Tuning a nanobody against a Thalassolituus DUF4398 protein

The target was a DUF4398 domain-containing protein from Thalassolituus, possibly just one domain of the full protein. Its site spanned two helical stretches and the loop at the end of the chain.

Target sequence: MFRPKNITIPLSLMIFLSACTEEIAGDVKLTDFQTIPSQILVCAETHRQYGEMFEAAIEYKLDDLDFLEQHAEKNKQYAKVFYRIFDGYDQIERENAEEETEEYTSMIKKRRPEEIAAMSQNCLWLLIETTPSQ

Starting binder, a 121-residue nanobody: QVQLVESGGGLVQAGGSLRLSCAASGFTFSILAAAWYRQAPGKEREWVAAILVATGRIRYADSVKGRFTISRDNAKNTVYLQMNSLKPEDTAVYYCNVYAITRSAELIDYWGQGTQVTVSA

In silico complex, binder last:
């Protein structure tokens, strides 16, 4: 009884539950990190690792292949955007960000999928809010 | 060539409704988000509503919550703003704004030329 769409239901449900509450149990907030470079690095690593989780789901055929491929590619692309921004900071800023965020980033894949999805969403809002308007 | 075409503006009496559309074409990039801004005469441009295309998550400015609804039609590549219970203070030029990610992982945004909304007492 493999129903690949059941995996997508948990992801959609996670997003819905996050929208229905102001606080997500057990979630680290992006603003818990002290600096913008730290927040950008958390966002880069969140999307990179989330994309790897979708790639693993492809390997084990856990859901609709088109859905998994789209999400793996999308998260990989977002990770590249955040790393491009992060690589623009100076070396001291990057090193401080790596130190501040290491505990969190080393444990991302061990978090519940809904927590990862909530962080990803807040990262996308951060990206829009911090991008210079023309 | 990327184009954003706004439509649906016009003159309406207070309490009325309008539906704005923003049709996007010519995108070869992934669309991240779409937003509506407005600018009243003599005022700075202000954010009204936004939708993250990837997640469907929506945010509204406090001044429009409960009256305005942003939505998207993926098949038509069009973003909408349903404006209900309109007030004279909603009078402004409304601008569509789309954020896209290039193949080189750069975030860029595009703006429409605007559509006028006038709400009479």
């Amino acid at each position: 009884m493999f129903r690949p769409k059941n995996i997508t239901i948990p992801l959609s449900l996670m997003i819905f539950l996050s929208a229905c509450t102001e606080e997500i149990a057990g979630d680290v907030k992006l603003t818990d990190f002290q600096t913008i470079p730290s927040q950008i690095l958390v966002c880069a690593e969140t999307h990179r690792q989330y994309g790897e989780m979708f790639e693993a789901a492809i390997e084990y055929k856990l859901d609709d292949l088109d859905f998994l491929e789209q999400h793996a590619e999308k998260n990989k692309q977002y990770a590249k955007v955040f790393y491009r921004i992060f690589d623009g900071y100076d070396q001291i800023e990057r090193e401080n960000a790596e130190e501040e965020t290491e505990e969190y980033t080393s444990m991302i894949k061990k978090r519940r999928p809904e927590e990862i999805a909530a962080m990803s969403q807040n990262c996308l809002w951060l990206l829009i809010e911090t991008t210079p308007s023309q | 060539q990327v184009q954003l075409v706004e439509s649906g503006g016009g003159l309406v009496q207070a309490g009325g409704s309008l539906r704005l559309s923003c049709a996007a074409s010519g995108f070869t990039f992934s669309i991240l988000a779409a937003a509506w801004y407005r600018q009243a005469p003599g005022k700075e441009r202000e954010w009204v509503a936004a939708i993250l295309v990837a997640t469907g998550r929506i945010r509204y400015a406090d001044s429009v919550k409960g009256r305005f609804t942003i939505s998207r039609d993926n098949a038509k590549n069009t973003v909408y703003l349903q404006m209900n219970s309109l007030k004279p203070e909603d009078t402004a030029v409304y601008y569509c704004n789309v954020y896209a990610i290039t193949r080189s992982a750069e975030l860029i945004d595009y703006w429409g030329q605007g559509t006028q909304v006038t709400v009479s007492a």

Numbering runs sequentially along each chain, without an antibody scheme. On the target, one helical stretch presented Y78, V81 and R84, and the other W125, L127 and I128. The nanobody met them with its three binding loops, CDR1, CDR2 and CDR3. Each step mutated the best binder so far, the working design, and was compared with it. All structures and binding effects here were computed, and none has been tested experimentally.

With L52V introduced, the binder's predicted affinity fell sharply. L52, in CDR2, had rested against the target's L124, W125 and I128, whereas the valine variant could not be placed with confidence. Valine is also hydrophobic but one carbon shorter, so it may have failed to reach across this patch.

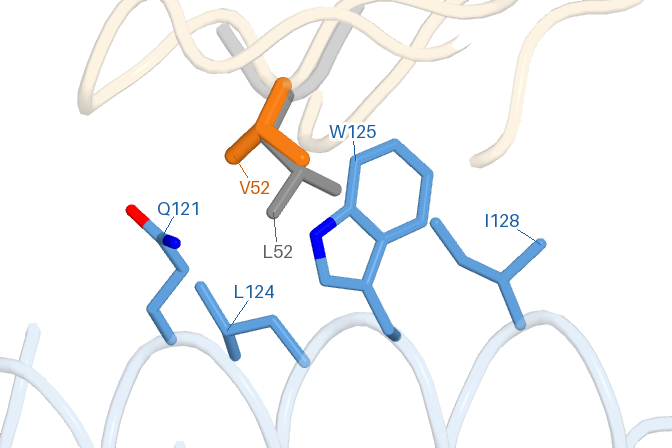
L52V, with the variant laid onto the earlier pose, showing the old side chain in gray, the new one in orange and target residues Q121, L124, W125 and I128 in blue. Dashes in these pictures mark polar contacts in a single prediction; the description keeps to bonds found in a majority of the models.

After L52G, the binder was predicted to hold the target far more loosely than the working design did. Again no reliable pose emerged. Glycine has no side chain to cover the target's L124, W125 and I128, and it may also have loosened the loop. Leucine stayed.

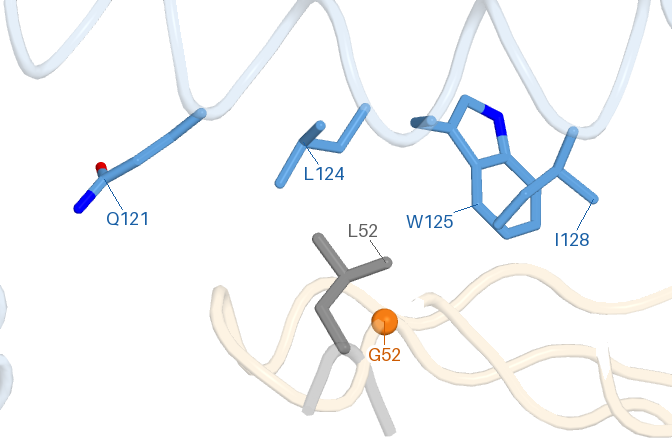
L52G beside target residues Q121, L124, W125 and I128.

I58T was an affinity-enhancing mutation in the modeled complex, and it entered the working design. This CDR2 position only grazed the target's W125, whether it held isoleucine or the smaller, more polar threonine. The contacts did not explain the gain.

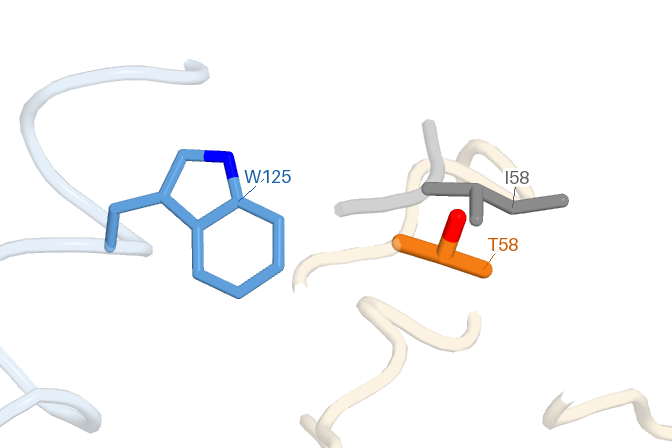
I58T beside the target's W125.

With R59M+S104D in place, computed affinity dropped steeply, and the pair was discarded. In CDR2, R59 had lain against the target's W125 and formed a salt bridge with E129, while S104 in CDR3 had just brushed the target's R84. The variant had no dependable pose. Methionine cannot form that salt bridge, a plausible cost, but the aspartate could also have been responsible.

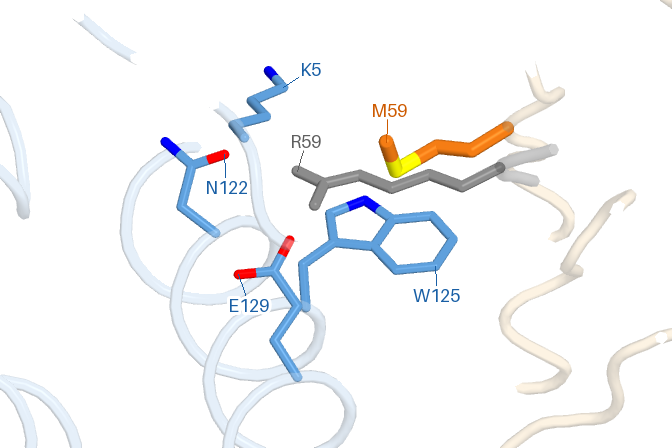
R59M with target residues K5, N122, W125 and E129.

After L32H+R59M, the modeled hold on the target was much weaker, so this pair was dropped too. L32, in CDR1, had touched the target's Y78, L124 and L127, bridging the helical stretches. Histidine is more polar and probably suited that greasy surface poorly, though no trustworthy pose was available to check. R59M had now appeared in two heavy losses, making it a suspect, but it was never tried alone.

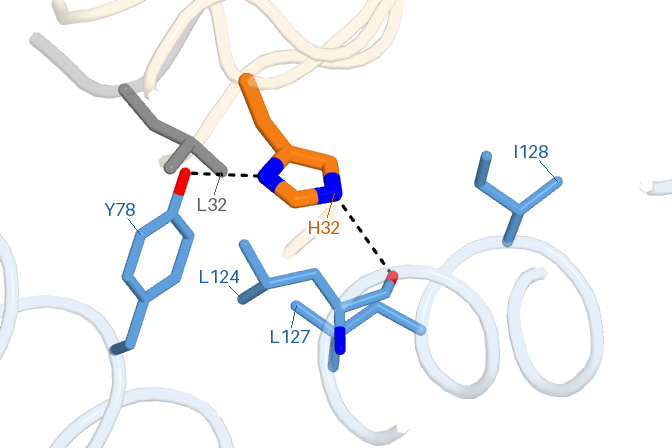
L32H with target residues Y78, L124, L127 and I128.

L107F was predicted to reduce affinity and was left out. In CDR3, L107 had leaned on the target's L127, and phenylalanine touched both L127 and T131. Despite the added contact, the rigid ring may have fitted less comfortably than leucine.

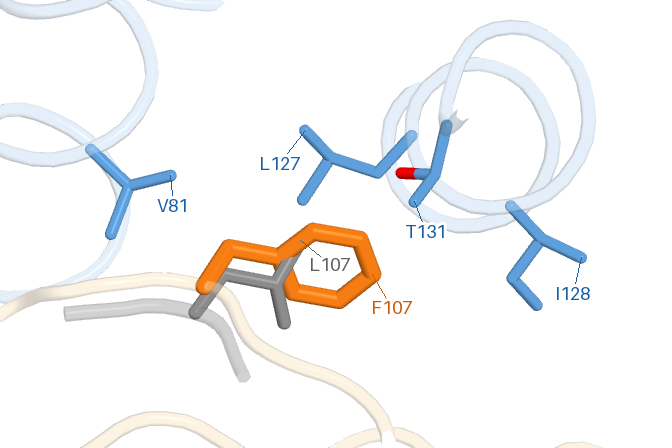
L107F near target residues V81, L127, I128 and T131, with the old binder laid onto the new pose.

With L107Y introduced, predicted affinity fell a long way. Tyrosine reached the target's V81 as well as L127 and T131. Nearby, the binder's A105 gained a backbone hydrogen bond to the target's R84, but the binder's E106 lost its salt bridge to that arginine. The bulky ring may have shifted CDR3 at the expense of the charge pair, and leucine was retained.

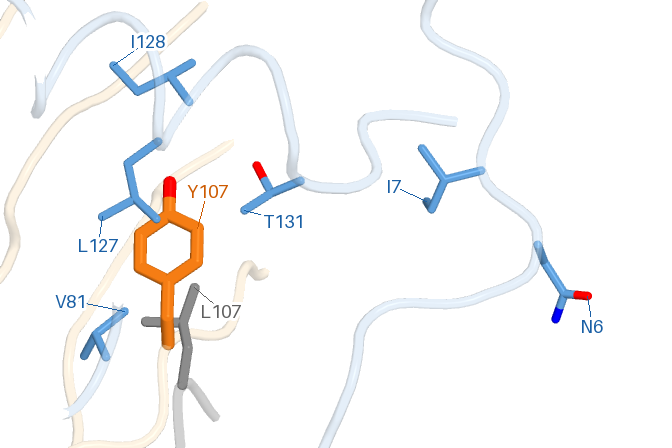
L107Y with target residues N6, I7, V81, L127, I128 and T131.

After A54G, the binder was expected to hold on about as tightly as the working design, which stayed unchanged. A54, in CDR2, had only skimmed the target's Y78, and glycine made no lasting contact. The alanine's methyl group apparently contributed little.

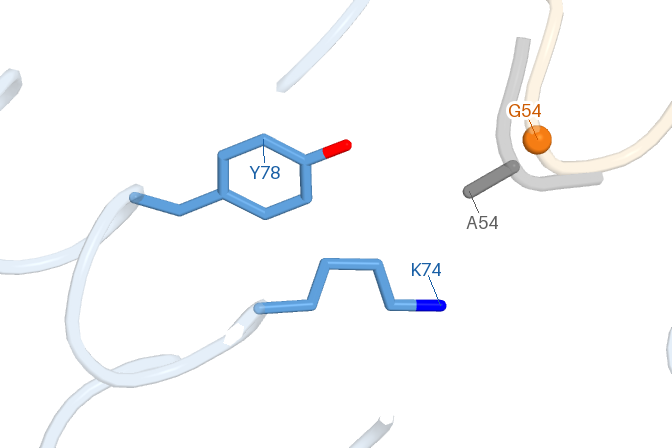
A54G near the target's K74 and Y78.

A105Y was roughly affinity-neutral in the prediction and was not adopted at this step. In CDR3, alanine had sat against the target's K80, and tyrosine spread over Q77, K80 and V81. There seemed to be room for a ring here, although the wider contact brought no clear benefit.

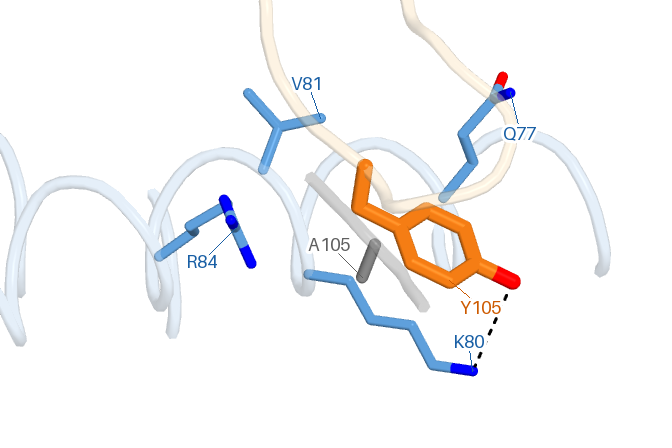
A105Y with target residues Q77, K80, V81 and R84.

With A54L introduced, computed affinity rose substantially, and the mutation joined I58T in the working design. Where alanine had scarcely met the target, leucine settled against its Q70, H71 and K74. These residues are polar, but their carbon chains and ring faces offer surface that a hydrophobic side chain can cover. In CDR1, the binder's S30 also gained a hydrogen bond to K74, and L32 traded the target's L124 for I128. The gain probably came from both the new packing and this adjustment.

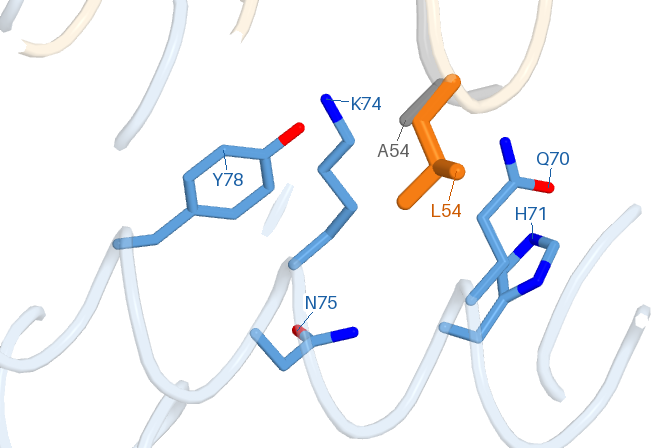
A54L with target residues Q70, H71, K74, N75 and Y78, with the old binder laid onto the new pose.

After D109N, the predicted grip was about the same as before, so aspartate stayed. Either side chain at this CDR3 position lightly touched the target's P132, S133 and Q134, and the binder's L52 lost a contact with the target's Q121. The negative charge seemed to matter little at this edge of the site.

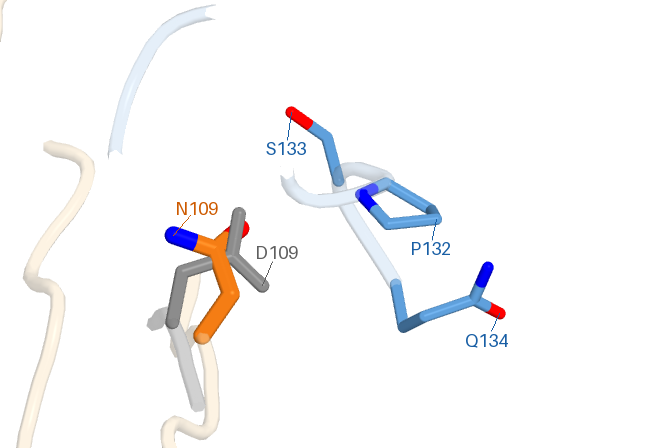
D109N beside target residues P132, S133 and Q134.

L54W+D109N was strongly affinity-reducing in the model and was set aside. Tryptophan met the same target residues as leucine, Q70, H71 and K74, while N109 stayed at the fringe of the terminal loop. The binder's L32 swapped the target's I128 for L124 and L127, and L52 again lost Q121. Since D109N alone had been neutral, tryptophan was the likely cause, perhaps because its bulk changed how the binder sat.

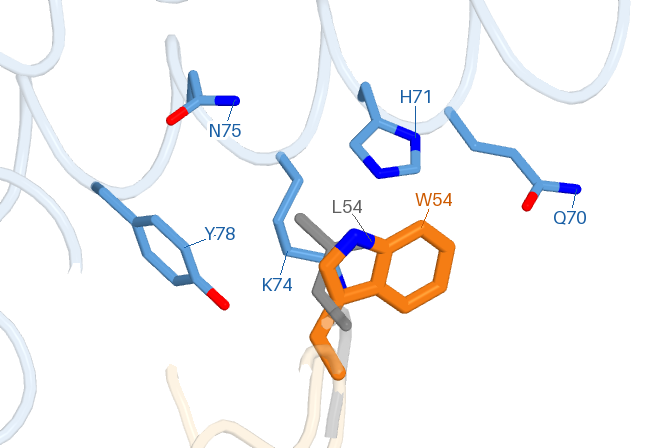
L54W with target residues Q70, H71, K74, N75 and Y78.

With L52W in place, predicted affinity dropped markedly. In the working design, L52 lay against the target's Q121, L124 and W125, but the tryptophan variant yielded no convincing pose. Smaller and larger replacements had now both fared badly, suggesting a space closely matched to leucine, which was kept.

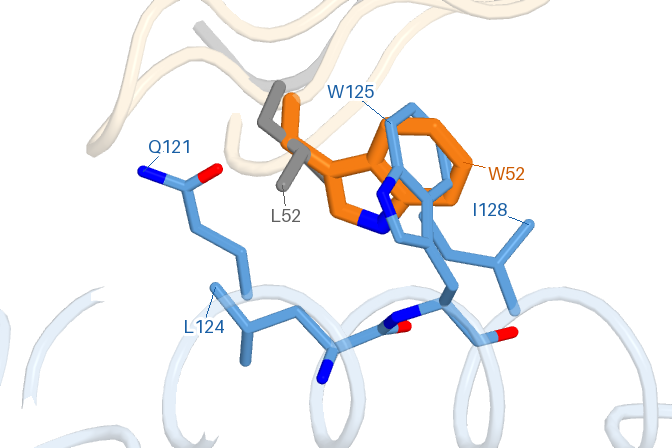
L52W near target residues Q121, L124, W125 and I128, with the variant laid onto the earlier pose.

After A105Y+L107V, the binder was predicted to hold the target more tightly, and both mutations were carried forward. Y105 added the target's Q77 to the K80 and V81 contacts that alanine now made, while V107 kept leucine's contacts with L127 and T131. The binder's I101 picked up Q77, and L32 moved from the target's I128 back to L124. A compact valine may have let CDR3 settle around the tyrosine. However, A105Y had been neutral only in an earlier design, and L107V was never tried alone, so neither could take the credit.

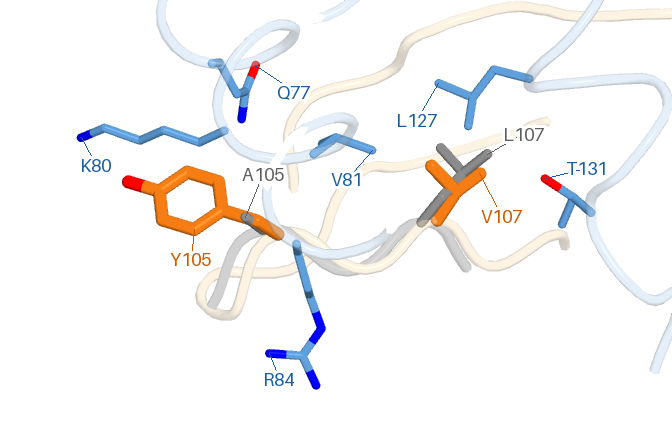
A105Y+L107V with target residues Q77, K80, V81, R84, L127 and T131.

R59K+D109A came out about affinity-neutral in the prediction and was not kept. R59 had been hydrogen bonding to the target's N122 and resting on W125. Lysine preserved the W125 contact and formed a salt bridge with E129 instead. Alanine gave up D109's hydrogen bond to the backbone of the target's Q134, only brushing P132 and Q134. Both changes may have been mild, or their effects may have canceled.

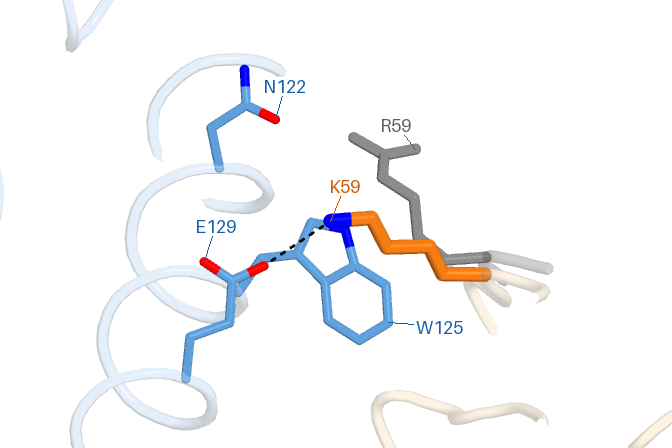
R59K with target residues N122, W125 and E129.

The best design overall carried A54L+I58T+A105Y+L107V. It had a confidently modeled interface and was predicted to bind far better than the starting nanobody.

Final sequence: QVQLVESGGGLVQAGGSLRLSCAASGFTFSILAAAWYRQAPGKEREWVAAILVLTGRTRYADSVKGRFTISRDNAKNTVYLQMNSLKPEDTAVYYCNVYAITRSYEVIDYWGQGTQVTVSA

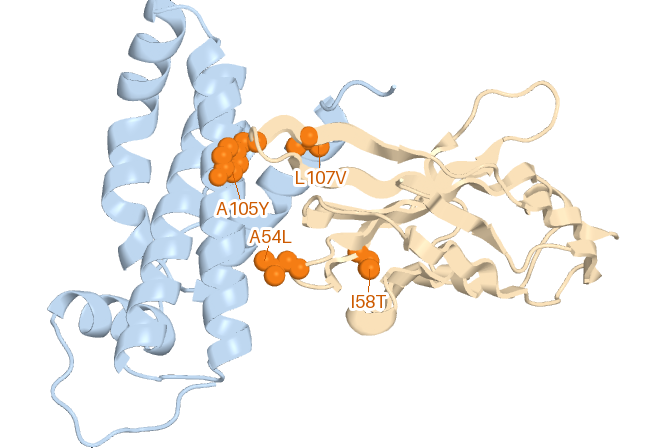
The whole final complex, with the target in pale blue, the binder in pale orange and side chains that differ from the start as orange spheres.

For this target, the predictions favored hydrophobic side chains of well-matched size. They favored leucine at binder position 52, against the target's L124 and W125, and at 54, against Q70, H71 and K74. The binder's L32 and I101 covered the area around the target's Y78, while A33 and Y99 met I128. In CDR3, Y105 over the target's K80 and V81 was favored together with V107 on L127 and T131. Threonine was preferred to isoleucine at 58, for reasons that remained unclear.

Around that core, the models favored keeping a long, positively charged side chain at binder position 59 beside the target's W125, and the salt bridge from the binder's E106 to R84. Position 109 appeared tolerant. They argued against shrinking or enlarging L52, putting tryptophan at 54 or placing an aromatic ring at 107, and, less certainly, against R59M and the L32H and S104D mutations that accompanied it. Touching more of the target did not by itself improve predicted binding.